# Side-chain replacements in a minibinder for an RNA polymerase sigma factor

The target is an RNA polymerase sigma factor from Gammaproteobacteria, possibly a single domain of it.

Target sequence: MDLKGLFLKHADTLRGYLARKVRDPQLAADLVQESFLRLAQKPVGERIDNSQGYLYRTASNLLIDHIRQEARRKTDSVPHEALAEIEDEMAGLEA

Starting binder sequence: RRPRSRSTSERRRLLWSLFDALVRMVREIDRRNADGDGGDDDSNRDFVDLLKAFRVVYQALRA

Every structure and binding effect described here is computed, and none has been measured.

Trial 1. The binder receives tryptophan in place of Phe19, in its first helix, and arginine in place of Gln59, in its second. Phe19 rests against the target's Phe7, Ala11, Arg15, Ala29 and Val32, while Gln59 makes no lasting contact. The result is a predicted gain, and both replacements are carried forward. Trp19 keeps all those neighbors and adds a hydrogen bond to the target's Asp12, whereas Arg59 only grazes the target. Tryptophan's broad ring and NH group probably suit this nonpolar patch with its acidic edge, although the two replacements are not tested separately.

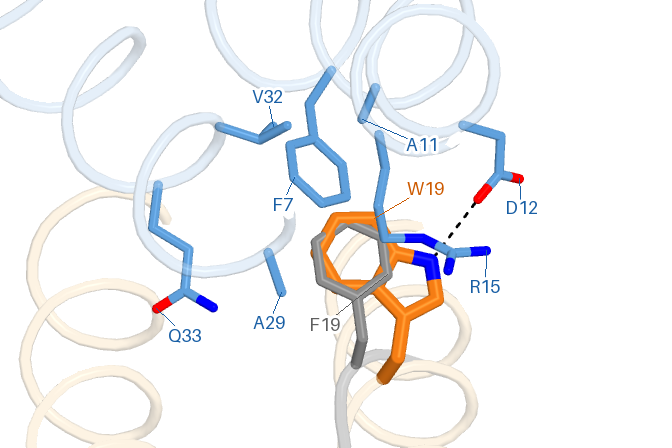
Tryptophan (orange) in place of the binder's Phe19 (gray), with target residues in blue, including Phe7, Asp12 and Arg15. These views use one predicted model apiece and draw its polar contacts as dashes; a bond that most other predictions lack is treated as absent in the text.

Trial 2. Next come proline in place of Leu22, in the first helix, and phenylalanine in place of Leu51, in the second. Leu22 touches the target's Phe7, and Leu51 lies against its Gln33, Phe36 and Leu37. Predicted affinity decreases sharply. No reliable binding arrangement emerges, so the new contacts are unknown. Proline could disturb the helix and phenylalanine could crowd its neighbors, but their shares cannot be separated.

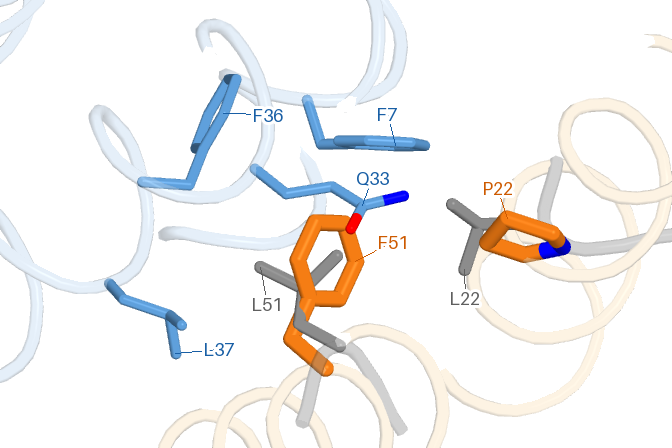
Proline in place of Leu22 and phenylalanine in place of Leu51, with the target's Phe7, Gln33, Phe36 and Leu37.

Trial 3. Near the end of the second helix, the binder takes leucine in place of Tyr58 and phenylalanine in place of Arg62. Tyr58 meets the target's Ala29 and Gln33 and forms a backbone hydrogen bond with its Gln26, which Arg62 also touches. Predicted binding is about the same, and neither replacement is kept. Leu58 lacks the hydrogen bond but contacts the target's Gln26, Ala29 and Asp30, and Phe62 stays against Gln26. This end of the interface seems to accept different chemistries.

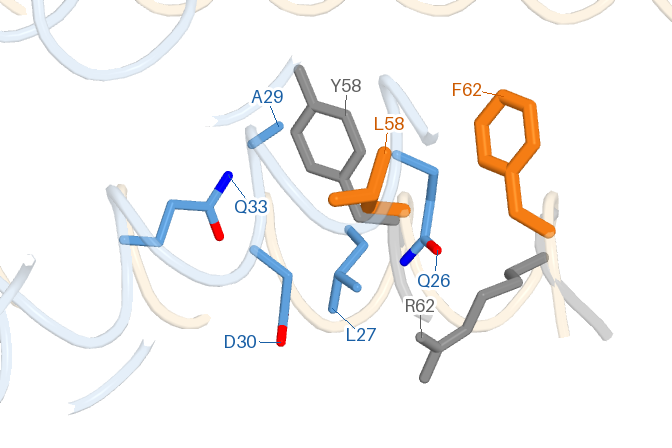
Leucine in place of Tyr58 and phenylalanine in place of Arg62, near the target's Gln26, Ala29 and Asp30.

Trial 4. This trial puts isoleucine in place of Trp19, whose ring spans the target patch around Phe7 and Val32 and bonds to Asp12. The variant scores far below the best design so far, and its position on the target is uncertain. Isoleucine is nonpolar too, but it is smaller and has no side-chain hydrogen bond donor, so it probably cannot do the ring's work.

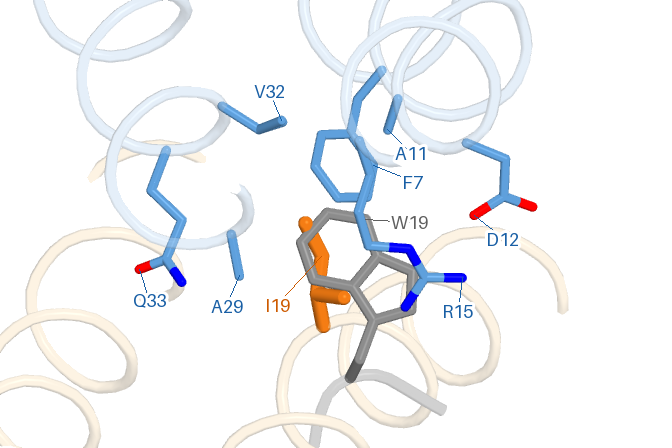
Isoleucine in place of Trp19, with target residues including Phe7, Asp12 and Val32.

Trial 5. The binder gets valine in place of Leu22, a neighbor of the target's Phe7. It is predicted to bind more weakly. Val22 still reaches Phe7, but on the other helix the binder's Arg55 loses its salt bridge to the target's Asp30 and its backbone hydrogen bond with Gln33. A shorter side chain that favors helices less may subtly alter how the binder sits.

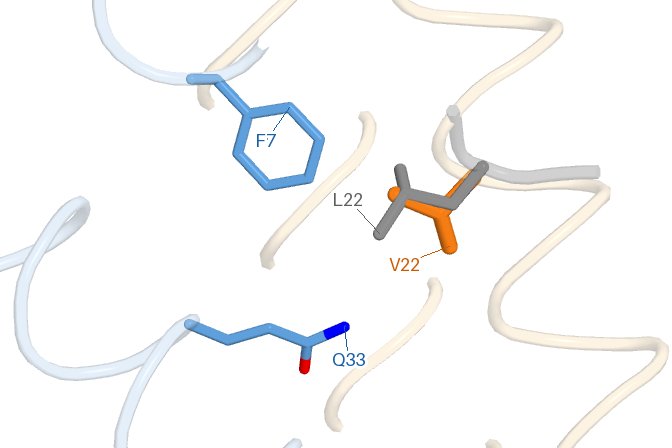
Valine in place of Leu22, beside the target's Phe7 and Gln33.

Trial 6. Proline in place of Leu22 is now paired with asparagine in place of Phe54, in the second helix. Leu22 contacts the target's Phe7, and Phe54 only brushes its Gln33. A predicted loss follows. Pro22 still touches Phe7 and Asn54 hydrogen bonds to Gln33, but the binder's Trp19 loses its bond to the target's Asp12. Proline may distort the helix around Trp19, though Asn54 could also contribute. Since a complex still forms in this model, proline alone may not explain the larger loss in trial 2.

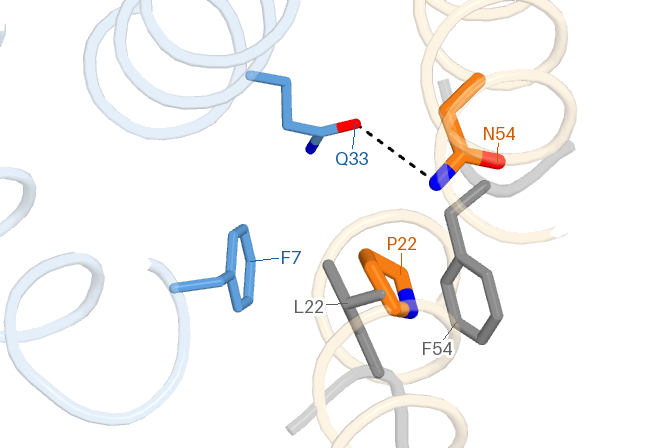
Proline in place of Leu22 and asparagine in place of Phe54, with the target's Phe7 and Gln33.

Trial 7. The replacements are serine in place of Asn33, in the first helix, and tryptophan in place of Phe47, in the second. Asn33 leans on the target's Lys4, and Phe47 nestles among its Leu3, Lys4, Phe7 and Phe36. Predicted affinity decreases. Trp47 keeps those partners, but Ser33 hardly reaches Lys4, and the binder's Asn44 loses its hydrogen bonds to the backbone of the target's Met1 and Leu3. Either the larger ring or the shorter serine might loosen the hold on the target's N-terminus.

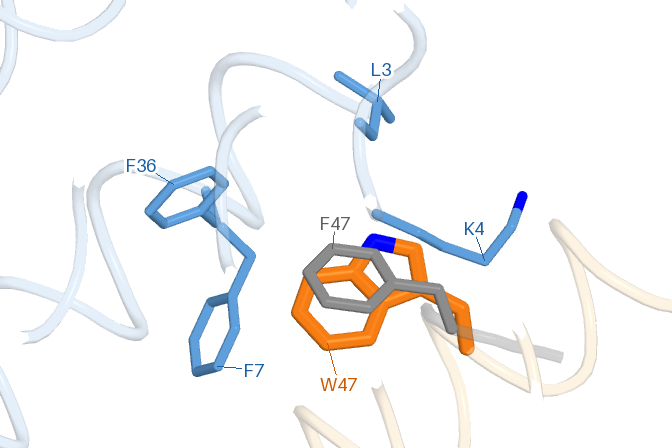
Tryptophan in place of Phe47, among the target's Leu3, Lys4, Phe7 and Phe36.

Trial 8. The second helix receives tyrosine in place of Phe47 and lysine in place of Arg59. Phe47 occupies the site between the target's Leu3, Lys4, Phe7 and Phe36, while Arg59 skims its Gln26 and Asp30. The variant scores level with the best design so far and is set aside. Tyr47 retains its partners except Phe36, and Lys59 remains marginal. Preserving the ring at one position and the charge at the other probably keeps the effect small.

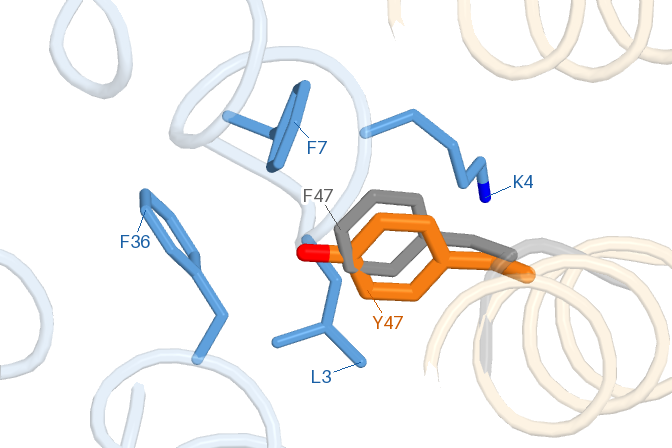
Tyrosine in place of Phe47, with the target's Leu3, Lys4, Phe7 and Phe36.

Trial 9. This variant has leucine in place of Arg27, in the first helix, and methionine in place of Phe54. Arg27 lies against the target's Leu8, and Phe54 has only a faint contact with its Gln33. The predicted loss is large, and the binder cannot be placed with confidence. Such modest contacts do not explain the result. One or both residues may support the binder's own fold.

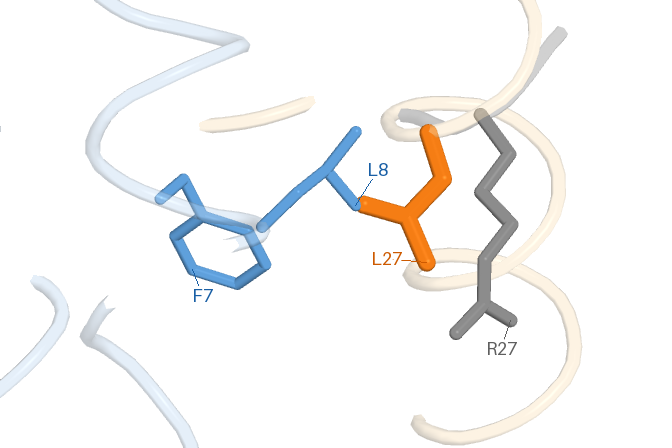
Leucine in place of Arg27, with the variant laid onto the earlier design's pose near the target's Phe7 and Leu8.

Trial 10. Early in the first helix, the binder takes alanine in place of Ser9, which has no regular partner on the target. Predicted affinity is essentially unchanged, and serine stays. Ala9 makes no lasting contact either, as fits a position away from the interface.

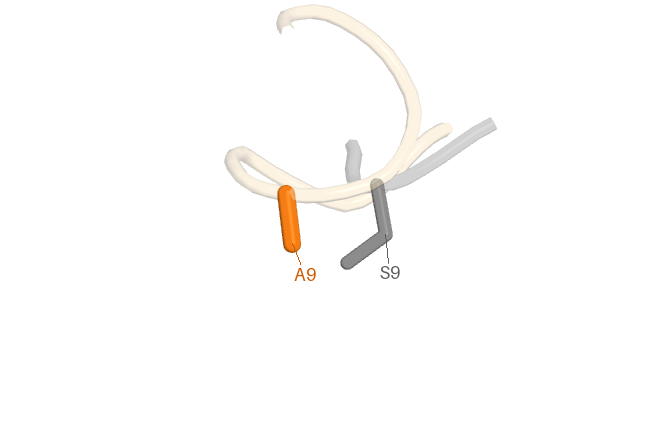
Alanine in place of Ser9, with no target residue close enough to be drawn.

Trial 11. The second helix gets valine in place of Asp40 and histidine in place of Arg55. Asp40 has no persistent contact, while Arg55 forms salt bridges with the target's Asp30 and Glu34 and a backbone hydrogen bond with its Gln33. The variant is predicted to bind more tightly and becomes the best design so far. His55 hydrogen bonds to the target's Asp30 and rests against Gln33 and Leu37, and Val40 lightly touches the target's Met1 and Asp2. A compact polar ring may fit better than arginine, or removing a negative charge near the target's Asp2 may help. Neither replacement can be credited alone.

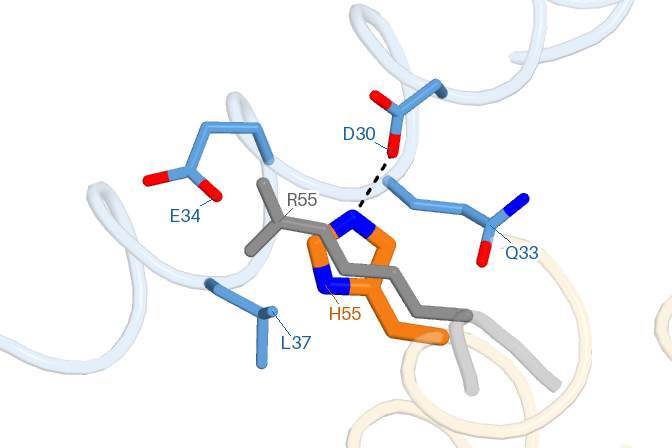
Histidine in place of Arg55, with the target's Asp30, Gln33, Glu34 and Leu37.

Trial 12. Here the binder carries asparagine in place of Phe47, the ring surrounded by the target's Leu3, Lys4, Phe7 and Phe36. Predicted affinity decreases steeply, and no dependable model of the complex results. A small polar amide probably leaves this largely nonpolar site unfilled. The variants with tyrosine or tryptophan here both kept a defined interface, which points to a need for a bulky ring.

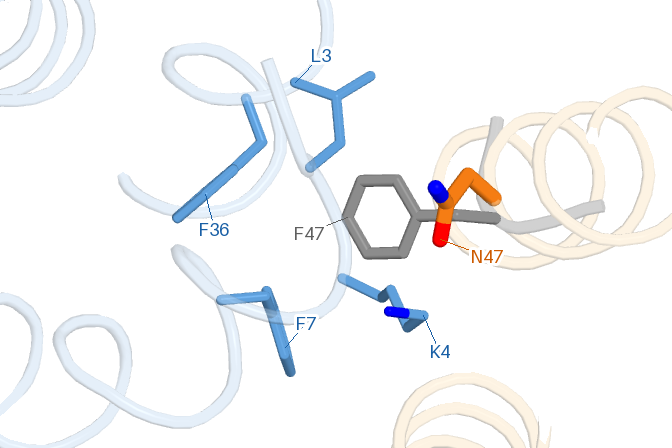
Asparagine in place of Phe47, with the variant laid onto the earlier design's pose near the target's Leu3, Lys4, Phe7 and Phe36.

Trial 13. Isoleucine in place of Trp19 is combined with isoleucine in place of Arg62. Trp19 covers the target's Phe7 patch and bonds to Asp12, while Arg62 touches the target's Gln26 and now forms a salt bridge with its Asp30. The pair brings a large predicted loss, with no trustworthy placement of the binder. Ile19 had a similar effect alone in trial 4, so it is probably sufficient, and the part played by Ile62 is unknown.

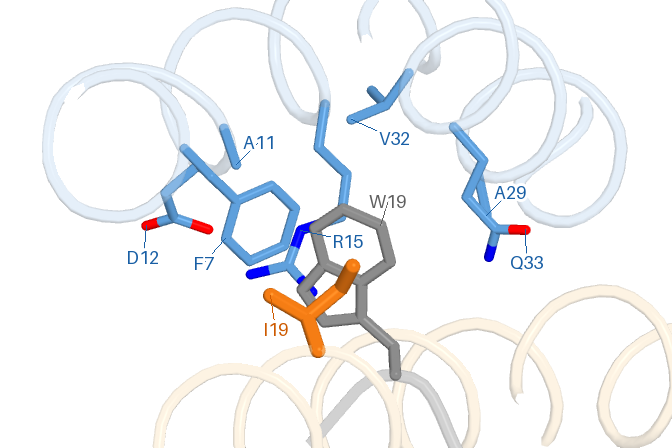
Isoleucine in place of Trp19, near the target's Phe7, Ala11, Asp12 and Arg15.

Trial 14. The loop between the binder's helices receives glycine in place of Asp37, which does not engage the target. Predicted binding holds steady, and the replacement is not adopted. Gly37 also stays clear of the target, so neither the lost charge nor the added flexibility appears to matter much.

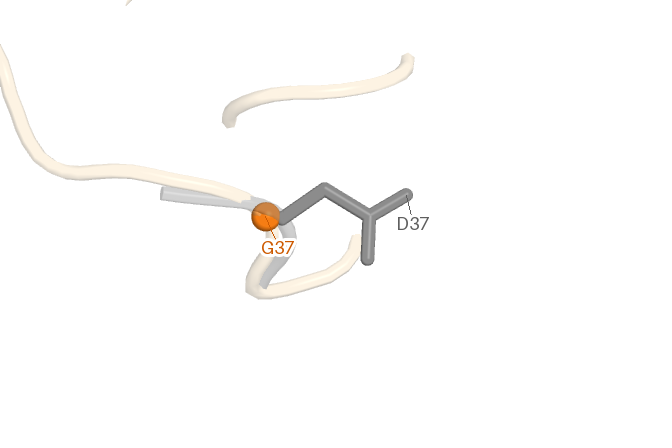
Glycine in place of Asp37, with no target residue near enough to be shown.

Trial 15. The binder takes leucine in place of His55, which hydrogen bonds to the target's Asp30 and contacts its Gln33 and Leu37. This variant scores below the best design so far. Leu55 preserves the contacts with Gln33 and Leu37 but cannot form that hydrogen bond, and the binder's Tyr58 loses its bond to the backbone of the target's Gln26. Nonpolar bulk alone seems insufficient beside this acidic stretch of the target.

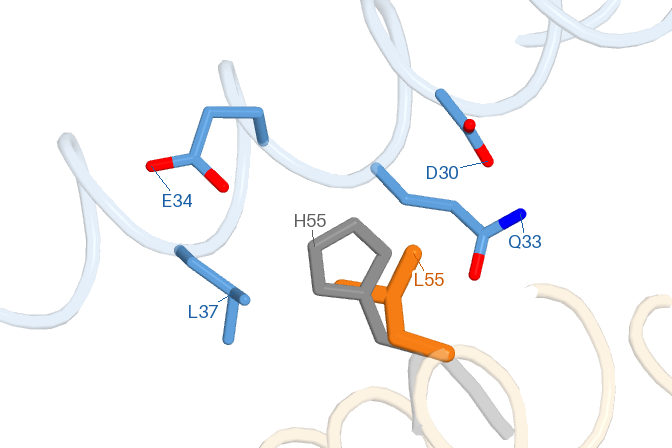
Leucine in place of His55, with the target's Asp30, Gln33, Glu34 and Leu37.

Trial 16. The first helix gets glutamate in place of Trp16, which lies against the target's Arg15. Predicted affinity increases, and the replacement is carried forward. Glu16 has no consistent contact with the target, so the contacts do not account for the gain. Long-range attraction to Arg15 is one possibility, and removal of a bulky ring from the interface's edge is another.

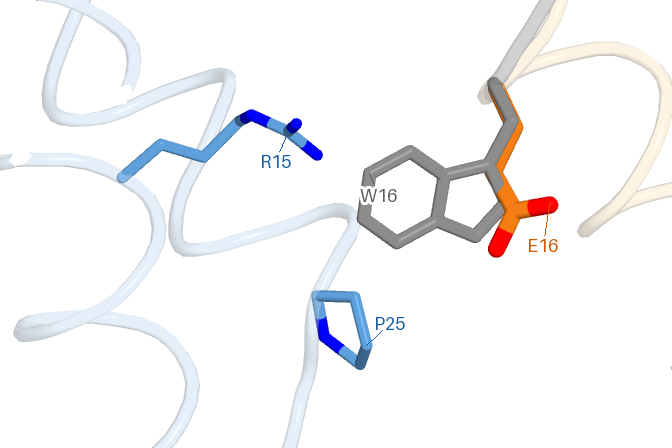
Glutamate in place of Trp16, near the target's Arg15 and Pro25.

Trial 17. The replacements are valine in place of Arg1, at the binder's N-terminus, and glutamate in place of Asp41, in its second helix. Neither original residue holds on to the target. There is no appreciable change in predicted affinity, and neither replacement is kept. The new residues also lack stable contacts, which probably explains their small effect.

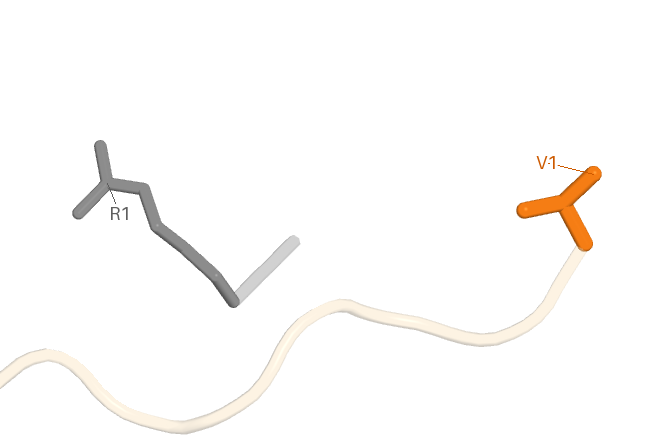
Valine in place of Arg1, with the old binder laid onto the new pose and no target residue close enough to be drawn.

The best design overall comes from trial 16 and differs from the start by Glu16, Trp19, Val40, His55 and Arg59. It is predicted to bind far more tightly than the starting binder, with a confidently modelled interface.

Final binder sequence: RRPRSRSTSERRRLLESLWDALVRMVREIDRRNADGDGGVDDSNRDFVDLLKAFHVVYRALRA

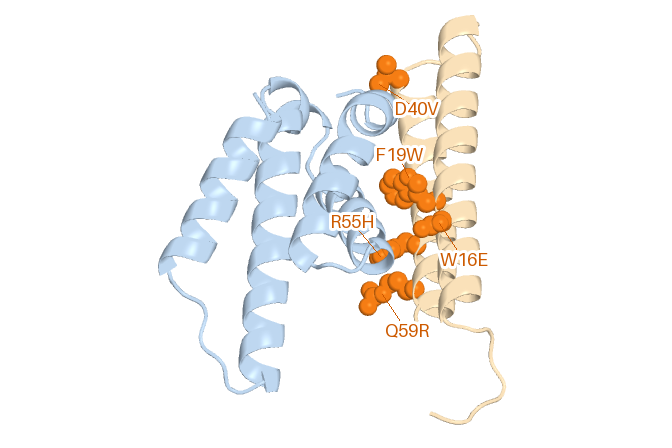
The whole final complex, with the target in pale blue, the binder in pale orange and the side chains that differ from the start as orange spheres.

The predictions favor a binder with aromatic anchors at positions 19 and 47, both touching the target's Phe7. Tryptophan suits position 19, where it also hydrogen bonds to the target's Asp12. Phenylalanine suits position 47, against the target's Leu3 and Phe36, and tyrosine appears tolerable. The binder's Leu22, Val23, Val26 and Leu51 complete the nonpolar surface, with leucine preferred to valine at position 22.

Around that core, the models favor polar partners. His55 and Arg62 engage the target's Asp30, the binder's own Asp30 and Asn33 hold the target's Lys4, and Asn44 bonds to the target's N-terminal backbone. At position 16, glutamate is favored over tryptophan.

The predictions argue against isoleucine at position 19, asparagine at 47 and leucine at 55. Proline at 22 and the joint replacement of Arg27 and Phe54 are also best avoided, though the individual effects are unresolved. The replacements tried at positions 1, 9, 37 and 41, which lack lasting target contacts, make little predicted difference.